# Designing a minibinder against an ASCH domain-containing protein

The site on this ASCH domain-containing protein posed a mixed chemical problem. Much of it was loop, with acidic side chains lying among small nonpolar residues, aromatic rings and backbone groups. A binder had to cover the nonpolar patches without leaving buried polar atoms unpaired.

Target sequence: MITASSSLSAFWEARRDESPELPEAVPEAWAFGATPEHADGLLDLVLRGVKDGTASSMWDYEATGDPLPRVGDLSVILDGLGEPCAVIETTDLRVVPFDQVGEEHARAEGEGDRTLAHWRAVQERYWREHSENPRGYEPDMPVLCERFRLLWPGAPAVG

Starting binder, 72 residues: METYSLIVEGERFTFEVEVDDEEALEEIKDELQEIIEEAEAEGSSSAYLKIMRGFRRLFRRRGLPVLYFRLL

In silico complex, binder last:
């Protein structure tokens, strides 16, 4: 049994103390990946500046009715244990057929050797195993390619 | 307004929500339990992901912030 009473509210309040331009409303909090260990690994890539992209199935949004992300959305990223560890801002969204996703996005996702071939293998397996829609993976599935920037913890100064 | 913590069977998540009403909290607990049971009934390594997705949608639907999850 583990609890972290009001941890997200306290986390966000601390961020606003450091950056008062941040909105009062606590952003939605979530974790990357499909397992606690995967979530930790992907978060580590974000914190090291290796990962600044992610991908979703548009068919999942259709099936679930979840709201689409918007450029400018803030998110709190949790580790595999649910601890708030980072703040990101969505900077770009493009819908691209899976077989037309390019090397620049695969590199932005940051996994493995960061190649397109690796990204395709990982993502095909992910959607075959974890899609929230009955079509699952298809080579022409519409992929929402998202880019983001790390707002906290602080990145190296880049102006 | 009062804050509650809830332990839900299965993955033994603990989280905190701002809910003023014990009856509403029990309804949330029941919905969370259903999410866990459905995810576990599929008997897959993806139960964690399905639970996390289900929790996120429940909290969004009820207008509750996702405060925190812990695995035991």
């Amino acid at each position: 049994m583990i609890t972290a009473s009001s941890s997200l509210s306290a986390f966000w309040e601390a961020r606003r103390d450091e950056s008062p331009e941040l909105p009062e409303a606590v952003p939605e909090a979530w974790a990357f990946g499909a397992t606690p260990e995967h979530a930790d690994g992907l978060l580590d890539l974000v914190l090291r500046g290796v990962k600044d992209g992610t991908a979703s199935s548009m068919w999942d949004y259709e099936a679930t009715g979840d709201p689409l992300p918007r450029v400018g959305d803030l998110s709190v990223i949790l580790d595999g244990l649910g601890e708030p560890c980072a703040v990101i801002e969505t900077t770009d969204l493009r819908v691209v057929p899976f077989d037309q996703v390019g090397e620049e996005h695969a590199r932005a996702e940051g996994e493995g050797d960061r190649t397109l071939a690796h990204w395709r293998a990982v993502q095909e397996r992910y959607w075959r195993e974890h899609s929230e829609n009955p079509r699952g993976y298809e080579p022409d599935m519409p992929v929402l390619c998202e880019r983001f920037r790390l707002l906290w913890p602080g990145a190296p100064a880049v102006g | 307004m009062e804050t509650y913590s809830l332990i839900v069977e299965g993955e033994r998540f603990t989280f905190e929500v701002e809910v003023d009403d014990e009856e509403a909290l029990e309804e949330i607990k029941d919905e969370l339990q259903e999410i866990i049971e459905e995810a576990e009934a599929e008997g897959s390594s993806s139960a964690y992901l399905k639970i996390m997705r289900g929790f996120r949608r429940l909290f969004r639907r009820r207008g509750l912030p996702v405060l925190y999850f812990r695995l035991l």

All structures were computed, and effects on binding were inferred from those models rather than measured. Each trial was compared with the baseline, the best design up to that point.

## Trial 1: L49->F

With L49->F, predicted affinity fell sharply. Leucine, in the binder's second helix, had rested against target A34 and H130. The variant could not be placed reliably, so crowding by the larger ring was only a possible explanation.

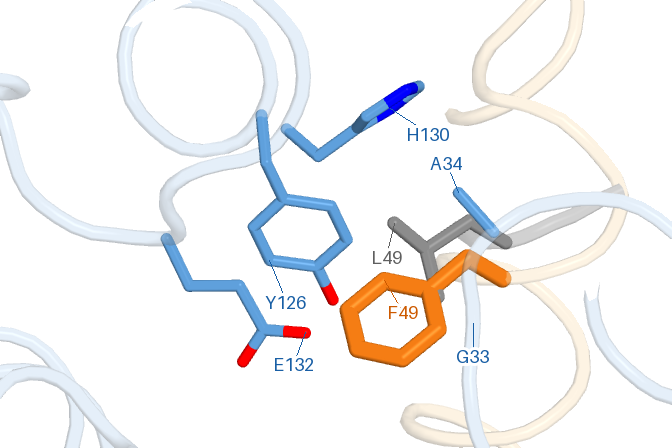
L49->F near target A34, Y126 and H130, with the old side chain gray, the new one orange and target residues blue. In every panel, a dashed line is a polar contact in that particular model; the text follows the consensus of the predictions, so the two can differ.

## Trial 2: Y48->R

Y48->R underperformed in silico. The tyrosine, also in helix 2, had covered target A34, T35 and P36. No trustworthy binding mode emerged for arginine, whose flexible, charged side chain plausibly suited this largely nonpolar patch less well.

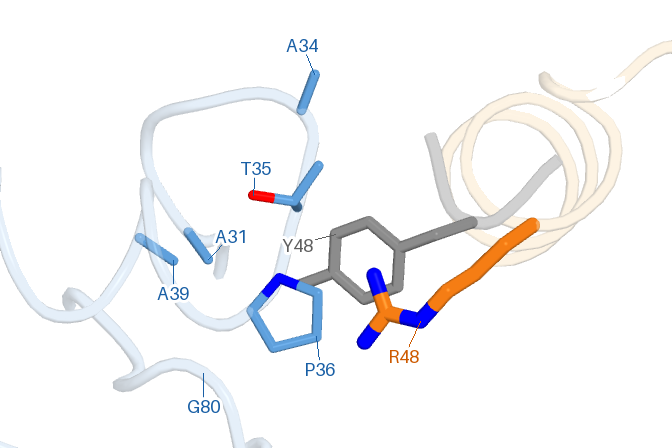
Y48->R near target A34, T35 and P36.

## Trial 3: Y48->R/R62->Y/Y68->L

Predicted affinity was lower for Y48->R/R62->Y/Y68->L. Binder Y68, in strand 3, had lain against target G82, E83 and P84 and hydrogen-bonded to E83, while binder R62 had no consistent partner. The variant's placement was uncertain. Y48->R had been unfavorable alone, and the other changes could not be judged separately.

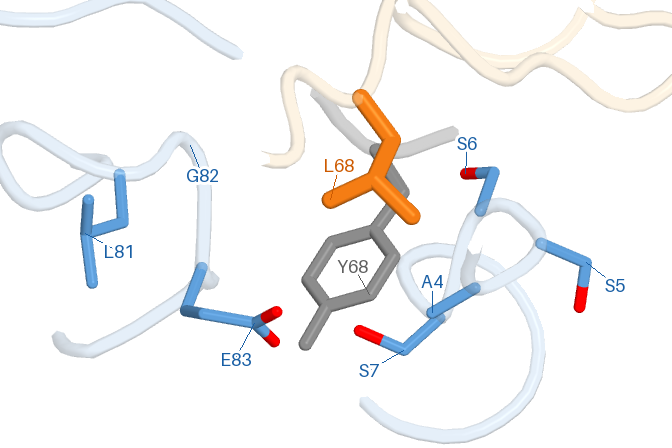
Y68->L near target L81, G82 and E83.

## Trial 4: V66->P

V66->P left predicted affinity about the same. This binder loop position went from grazing target L8 and A29 to resting against P27 and E28. The binder repositioned, its S46 hydrogen-bonding to the target E129 backbone and its L71 pairing backbones with target L81, but with no net advantage.

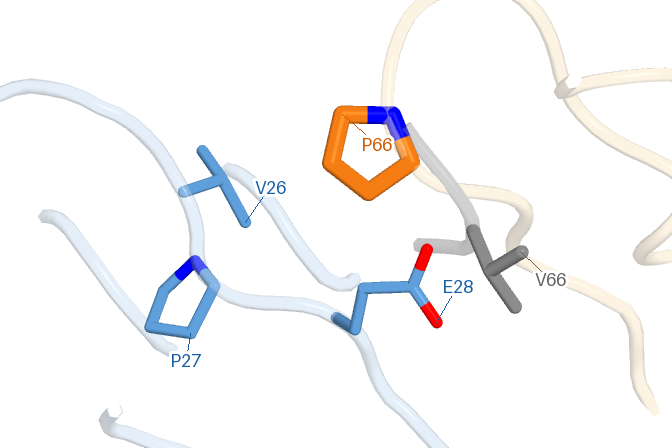
V66->P near target V26, P27 and E28, with the old binder laid onto the new pose.

## Trial 5: S5->D/F69->P/L72->M

S5->D/F69->P/L72->M made no appreciable difference in silico. Binder positions 5 and 72 had no lasting target contact before or after. Proline, which lacks an amide hydrogen, gave up the backbone hydrogen bond from binder F69 to target G82, suggesting that this bond was dispensable.

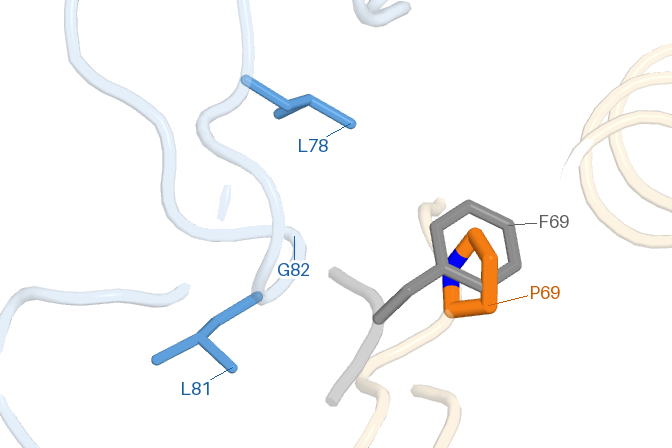
F69->P near target L78, L81 and G82.

## Trial 6: V66->G

V66->G was expected to enhance affinity and became the baseline. Glycine only brushed target L8, V26 and P27. The binder moved, its Y68 easing off target G82, and gained the same hydrogen bonds to target E129 and L81 as with proline. Those bonds alone therefore did not explain the gain; glycine's backbone freedom may have allowed a less strained fit.

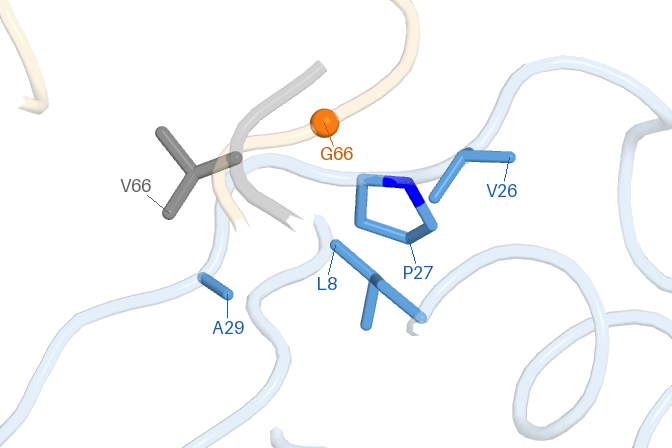
V66->G near target L8, V26, P27 and A29.

## Trial 7: I36->V/M52->R

Predicted affinity rose with I36->V/M52->R, and both changes were carried forward. Neither original residue had engaged the target consistently, nor did the new valine in helix 1. R52, in helix 2, lay against target A31 and hydrogen-bonded to the backbone of A31 and G33, while binder Y48 gained a bond to the target G80 backbone. Arginine's donors suit backbone carbonyls, making it the likelier contributor, though it was not tested alone.

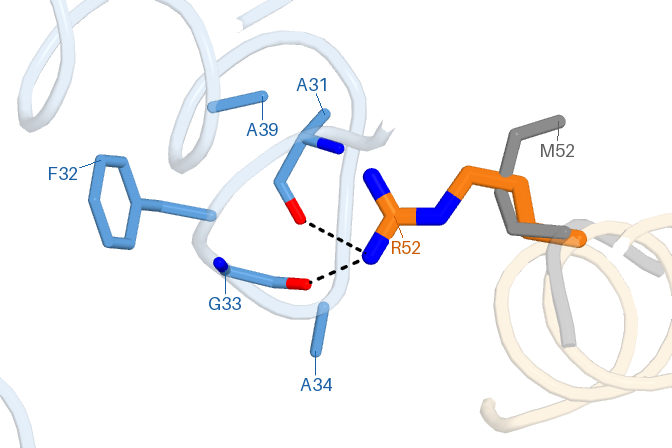
M52->R near target A31, F32 and G33.

## Trial 8: R57->S

R57->S was expected to be a much weaker binder. This helix 2 arginine had contacted target T64 and formed salt bridges with D66 and E132. Short, neutral serine scarcely reached D66. New backbone bonds between the two chains' N-terminal segments apparently could not offset the lost charge pairing.

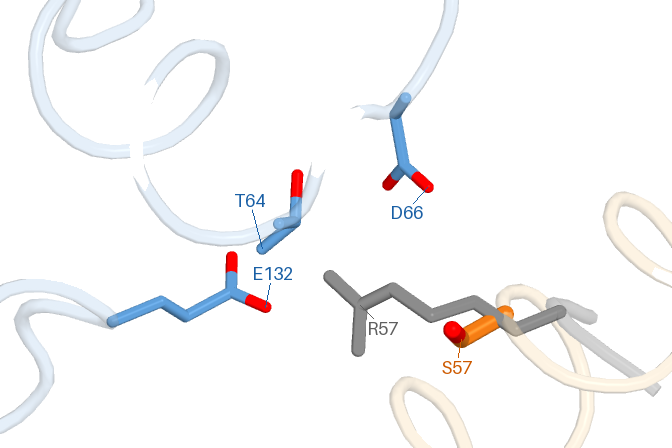
R57->S near target T64, D66 and E132.

## Trial 9: L49->F

On the updated baseline, L49->F again gave far lower predicted affinity. Phenylalanine touched target A34, Y126 and H130, just as leucine had, so the contacts did not explain the drop. A rigid ring may have fitted the same space less comfortably.

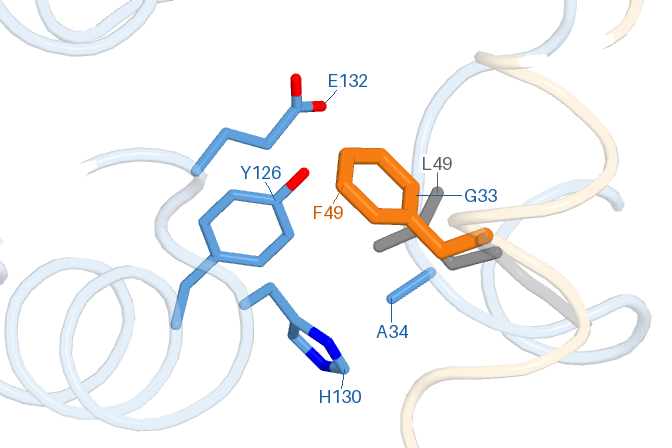
L49->F near target A34, Y126 and H130.

## Trial 10: Y48->W/L72->F

Y48->W/L72->F was expected to reduce affinity. Tryptophan still covered target A34, T35 and P36, but lacked tyrosine's hydroxyl and lost the bond to G80. Binder position 72 stayed out of contact. As the binder shifted, its S46 lost a hydrogen bond to target H130 and its R56 lost packing with target E28 and W30. The bulkier ring was the likelier, though unproven, cause.

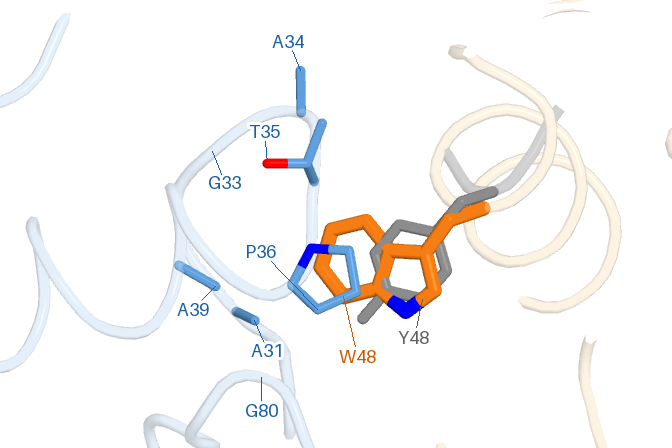
Y48->W near target A34, T35, P36 and G80.

## Trial 11: L49->A

Predicted affinity fell with L49->A. Alanine kept contact with target A34 but no longer reached Y126 or H130. Together with the phenylalanine results, this suggested a space best filled by a medium-sized aliphatic side chain.

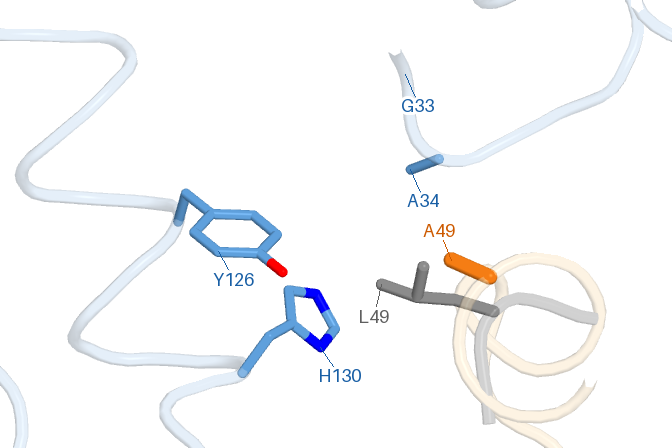
L49->A near target A34, Y126 and H130.

## Trial 12: R57->M

R57->M underperformed badly in silico, and no dependable complex was obtained. Methionine offered length but could not reproduce arginine's salt bridges to target D66 and E132, pointing to charge as the missing property.

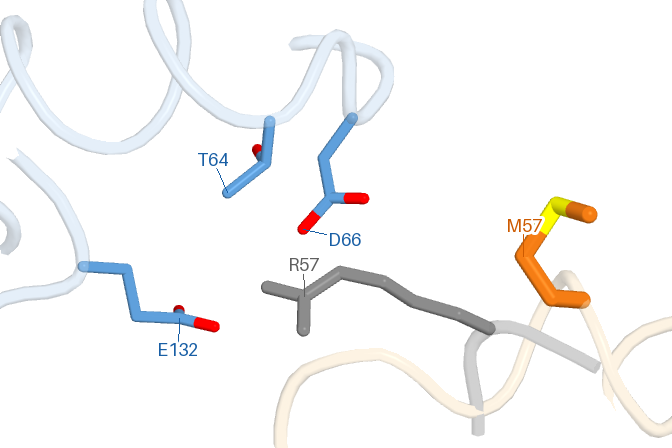
R57->M near target T64, D66 and E132, with the variant laid onto the earlier design's pose.

## Trial 13: E16->R/K29->R/Q33->R

E16->R/K29->R/Q33->R outperformed the baseline in silico and replaced it. None of these binder positions, in strand 2 and helix 1, held a persistent target contact before or after, so direct interactions offered no explanation. Added positive charge may have complemented the acidic target at a distance.

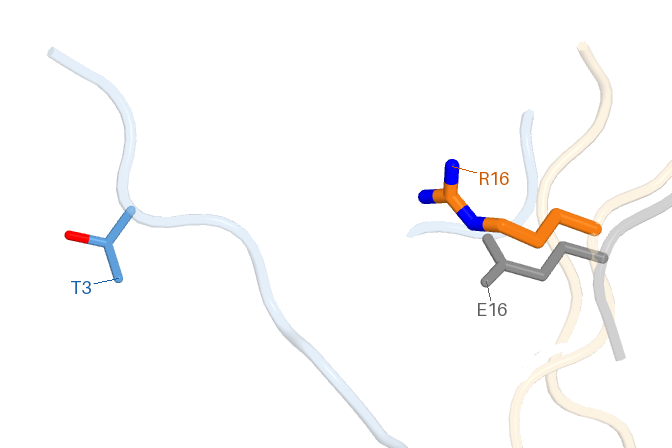
E16->R with target T3.

## Trial 14: L49->F/R70->G

For L49->F/R70->G, predicted affinity was far lower. Phenylalanine left target A34, Y126 and H130 for E132. Binder R53 lost its hydrogen bonds to target Y126 and H130 while gaining a salt bridge to D66, and binder Y48 lost its bond to target G80. Binder position 70 only skimmed target L81 either way. The earlier results made L49->F the probable cause.

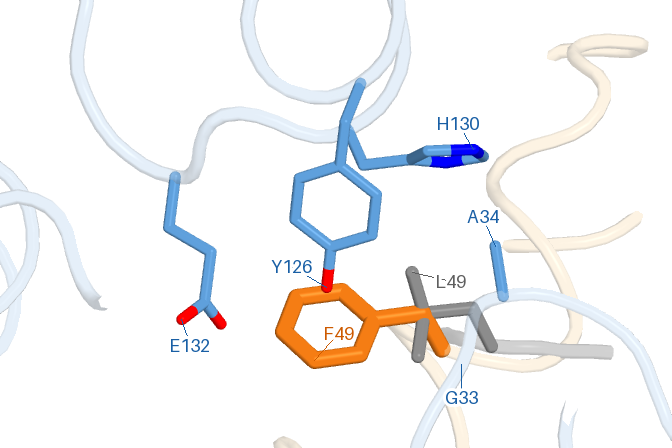
L49->F near target A34, Y126, H130 and E132.

## Trial 15: Y68->H

Y68->H gave higher predicted affinity and was adopted. By this stage the tyrosine had only marginal contact with target G82. With the binder repositioned, histidine nestled against target L8 and L78 and hydrogen-bonded to the G82 backbone. The smaller polar ring seemed to fit more closely, outweighing lost contacts with target S7 and V26.

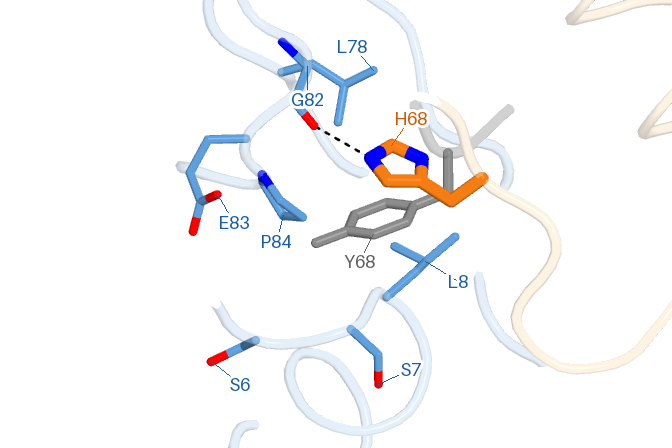
Y68->H near target L8, L78 and G82.

## Trial 16: L71->I

Predicted affinity was essentially unchanged by L71->I, so leucine stayed. In strand 3, isoleucine preserved the packing and backbone bond with target L81. Contact with target P36 disappeared, as did a hydrogen bond from binder S45 to target E129, at little apparent cost.

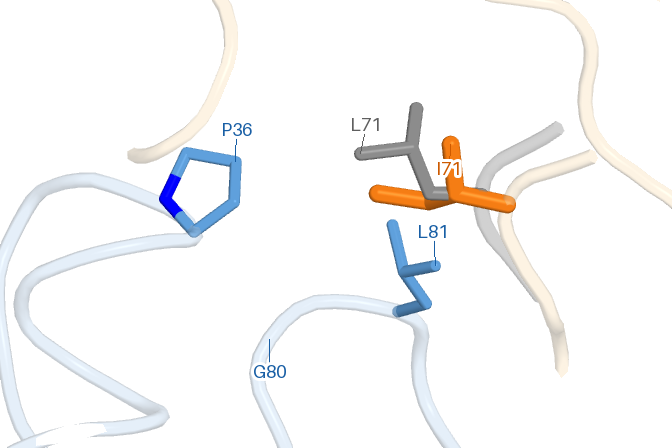
L71->I near target P36, G80 and L81.

## Trial 17: R57->L/F69->M/L71->F

R57->L/F69->M/L71->F was expected to reduce affinity greatly. Leucine lost the salt bridges to target D66 and E132, and binder S45 lost its bond to target E129. Binder position 69 remained peripheral, while F71 kept leucine's contacts with target P36 and L81. The missing charge at 57 was the likeliest explanation, consistent with serine and methionine there.

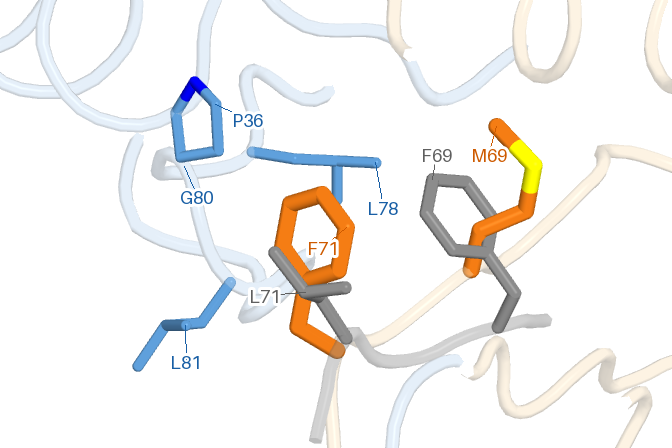
L71->F/F69->M near target P36, L78 and L81.

## Trial 18: R52->F/L71->D

Predicted affinity fell steeply with R52->F/L71->D. Phenylalanine lay against target W30 and A31 but could not replace arginine's hydrogen bonds to the A31 and G33 backbone. Aspartate put a charge beside nonpolar target P36 and L81, hardly engaging either, and the backbone bond to L81 vanished. The binder settled differently, gaining some contacts but losing those of its Y48 with target G80 and its H68 with target L78. Either change could have been responsible.

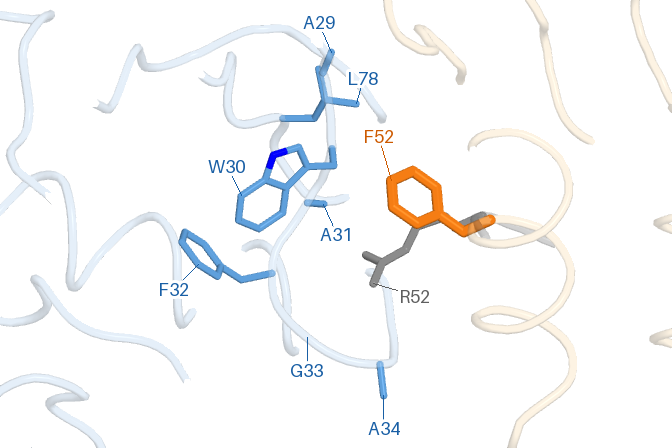
R52->F near target W30, A31 and G33.

## What this target wants from a binder

The best design came from trial 15 and carried E16->R/K29->R/Q33->R/I36->V/M52->R/V66->G/Y68->H. Its predicted affinity was far higher than at the start, and its interface was modelled with confidence.

Final binder: METYSLIVEGERFTFRVEVDDEEALEEIRDELREIVEEAEAEGSSSAYLKIRRGFRRLFRRRGLPGLHFRLL

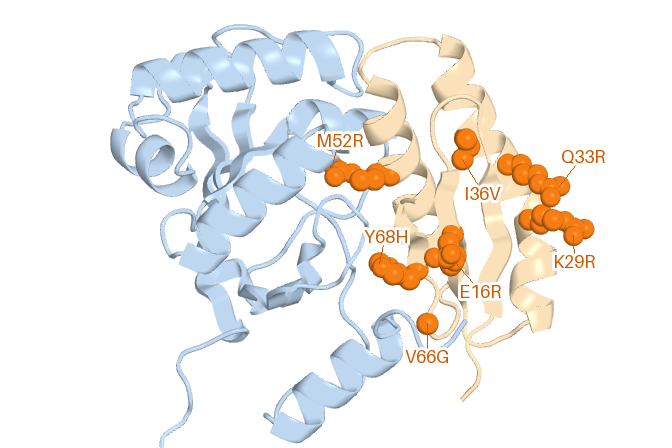
The whole final complex, with the target pale blue, the binder pale orange and side chains that differ from the start as orange spheres.

The predictions favored an arginine-rich face on binder helix 2. R57, bridging target D66 and E132, had the clearest support, and R52 supplied donors to the target A31 and G33 backbone. Binder R53, R56 and R60 paired with target E132, E28 and D66, although they were never varied.

Nonpolar contacts appeared to depend on fit. The models preferred leucine at binder position 49, against target A34, Y126 and H130, and tyrosine at 48, covering target P36 and bonding to G80. Beyond the helix, they favored glycine at binder position 66, histidine at 68 against target L8 and L78, and leucine or isoleucine at 71 beside target L81.

The predictions argued against neutral residues at binder position 57, phenylalanine or alanine at 49, and arginine at 48. Less certainly, because they were tried only alongside other changes, tryptophan at 48, phenylalanine at 52 and aspartate at 71 were also best avoided.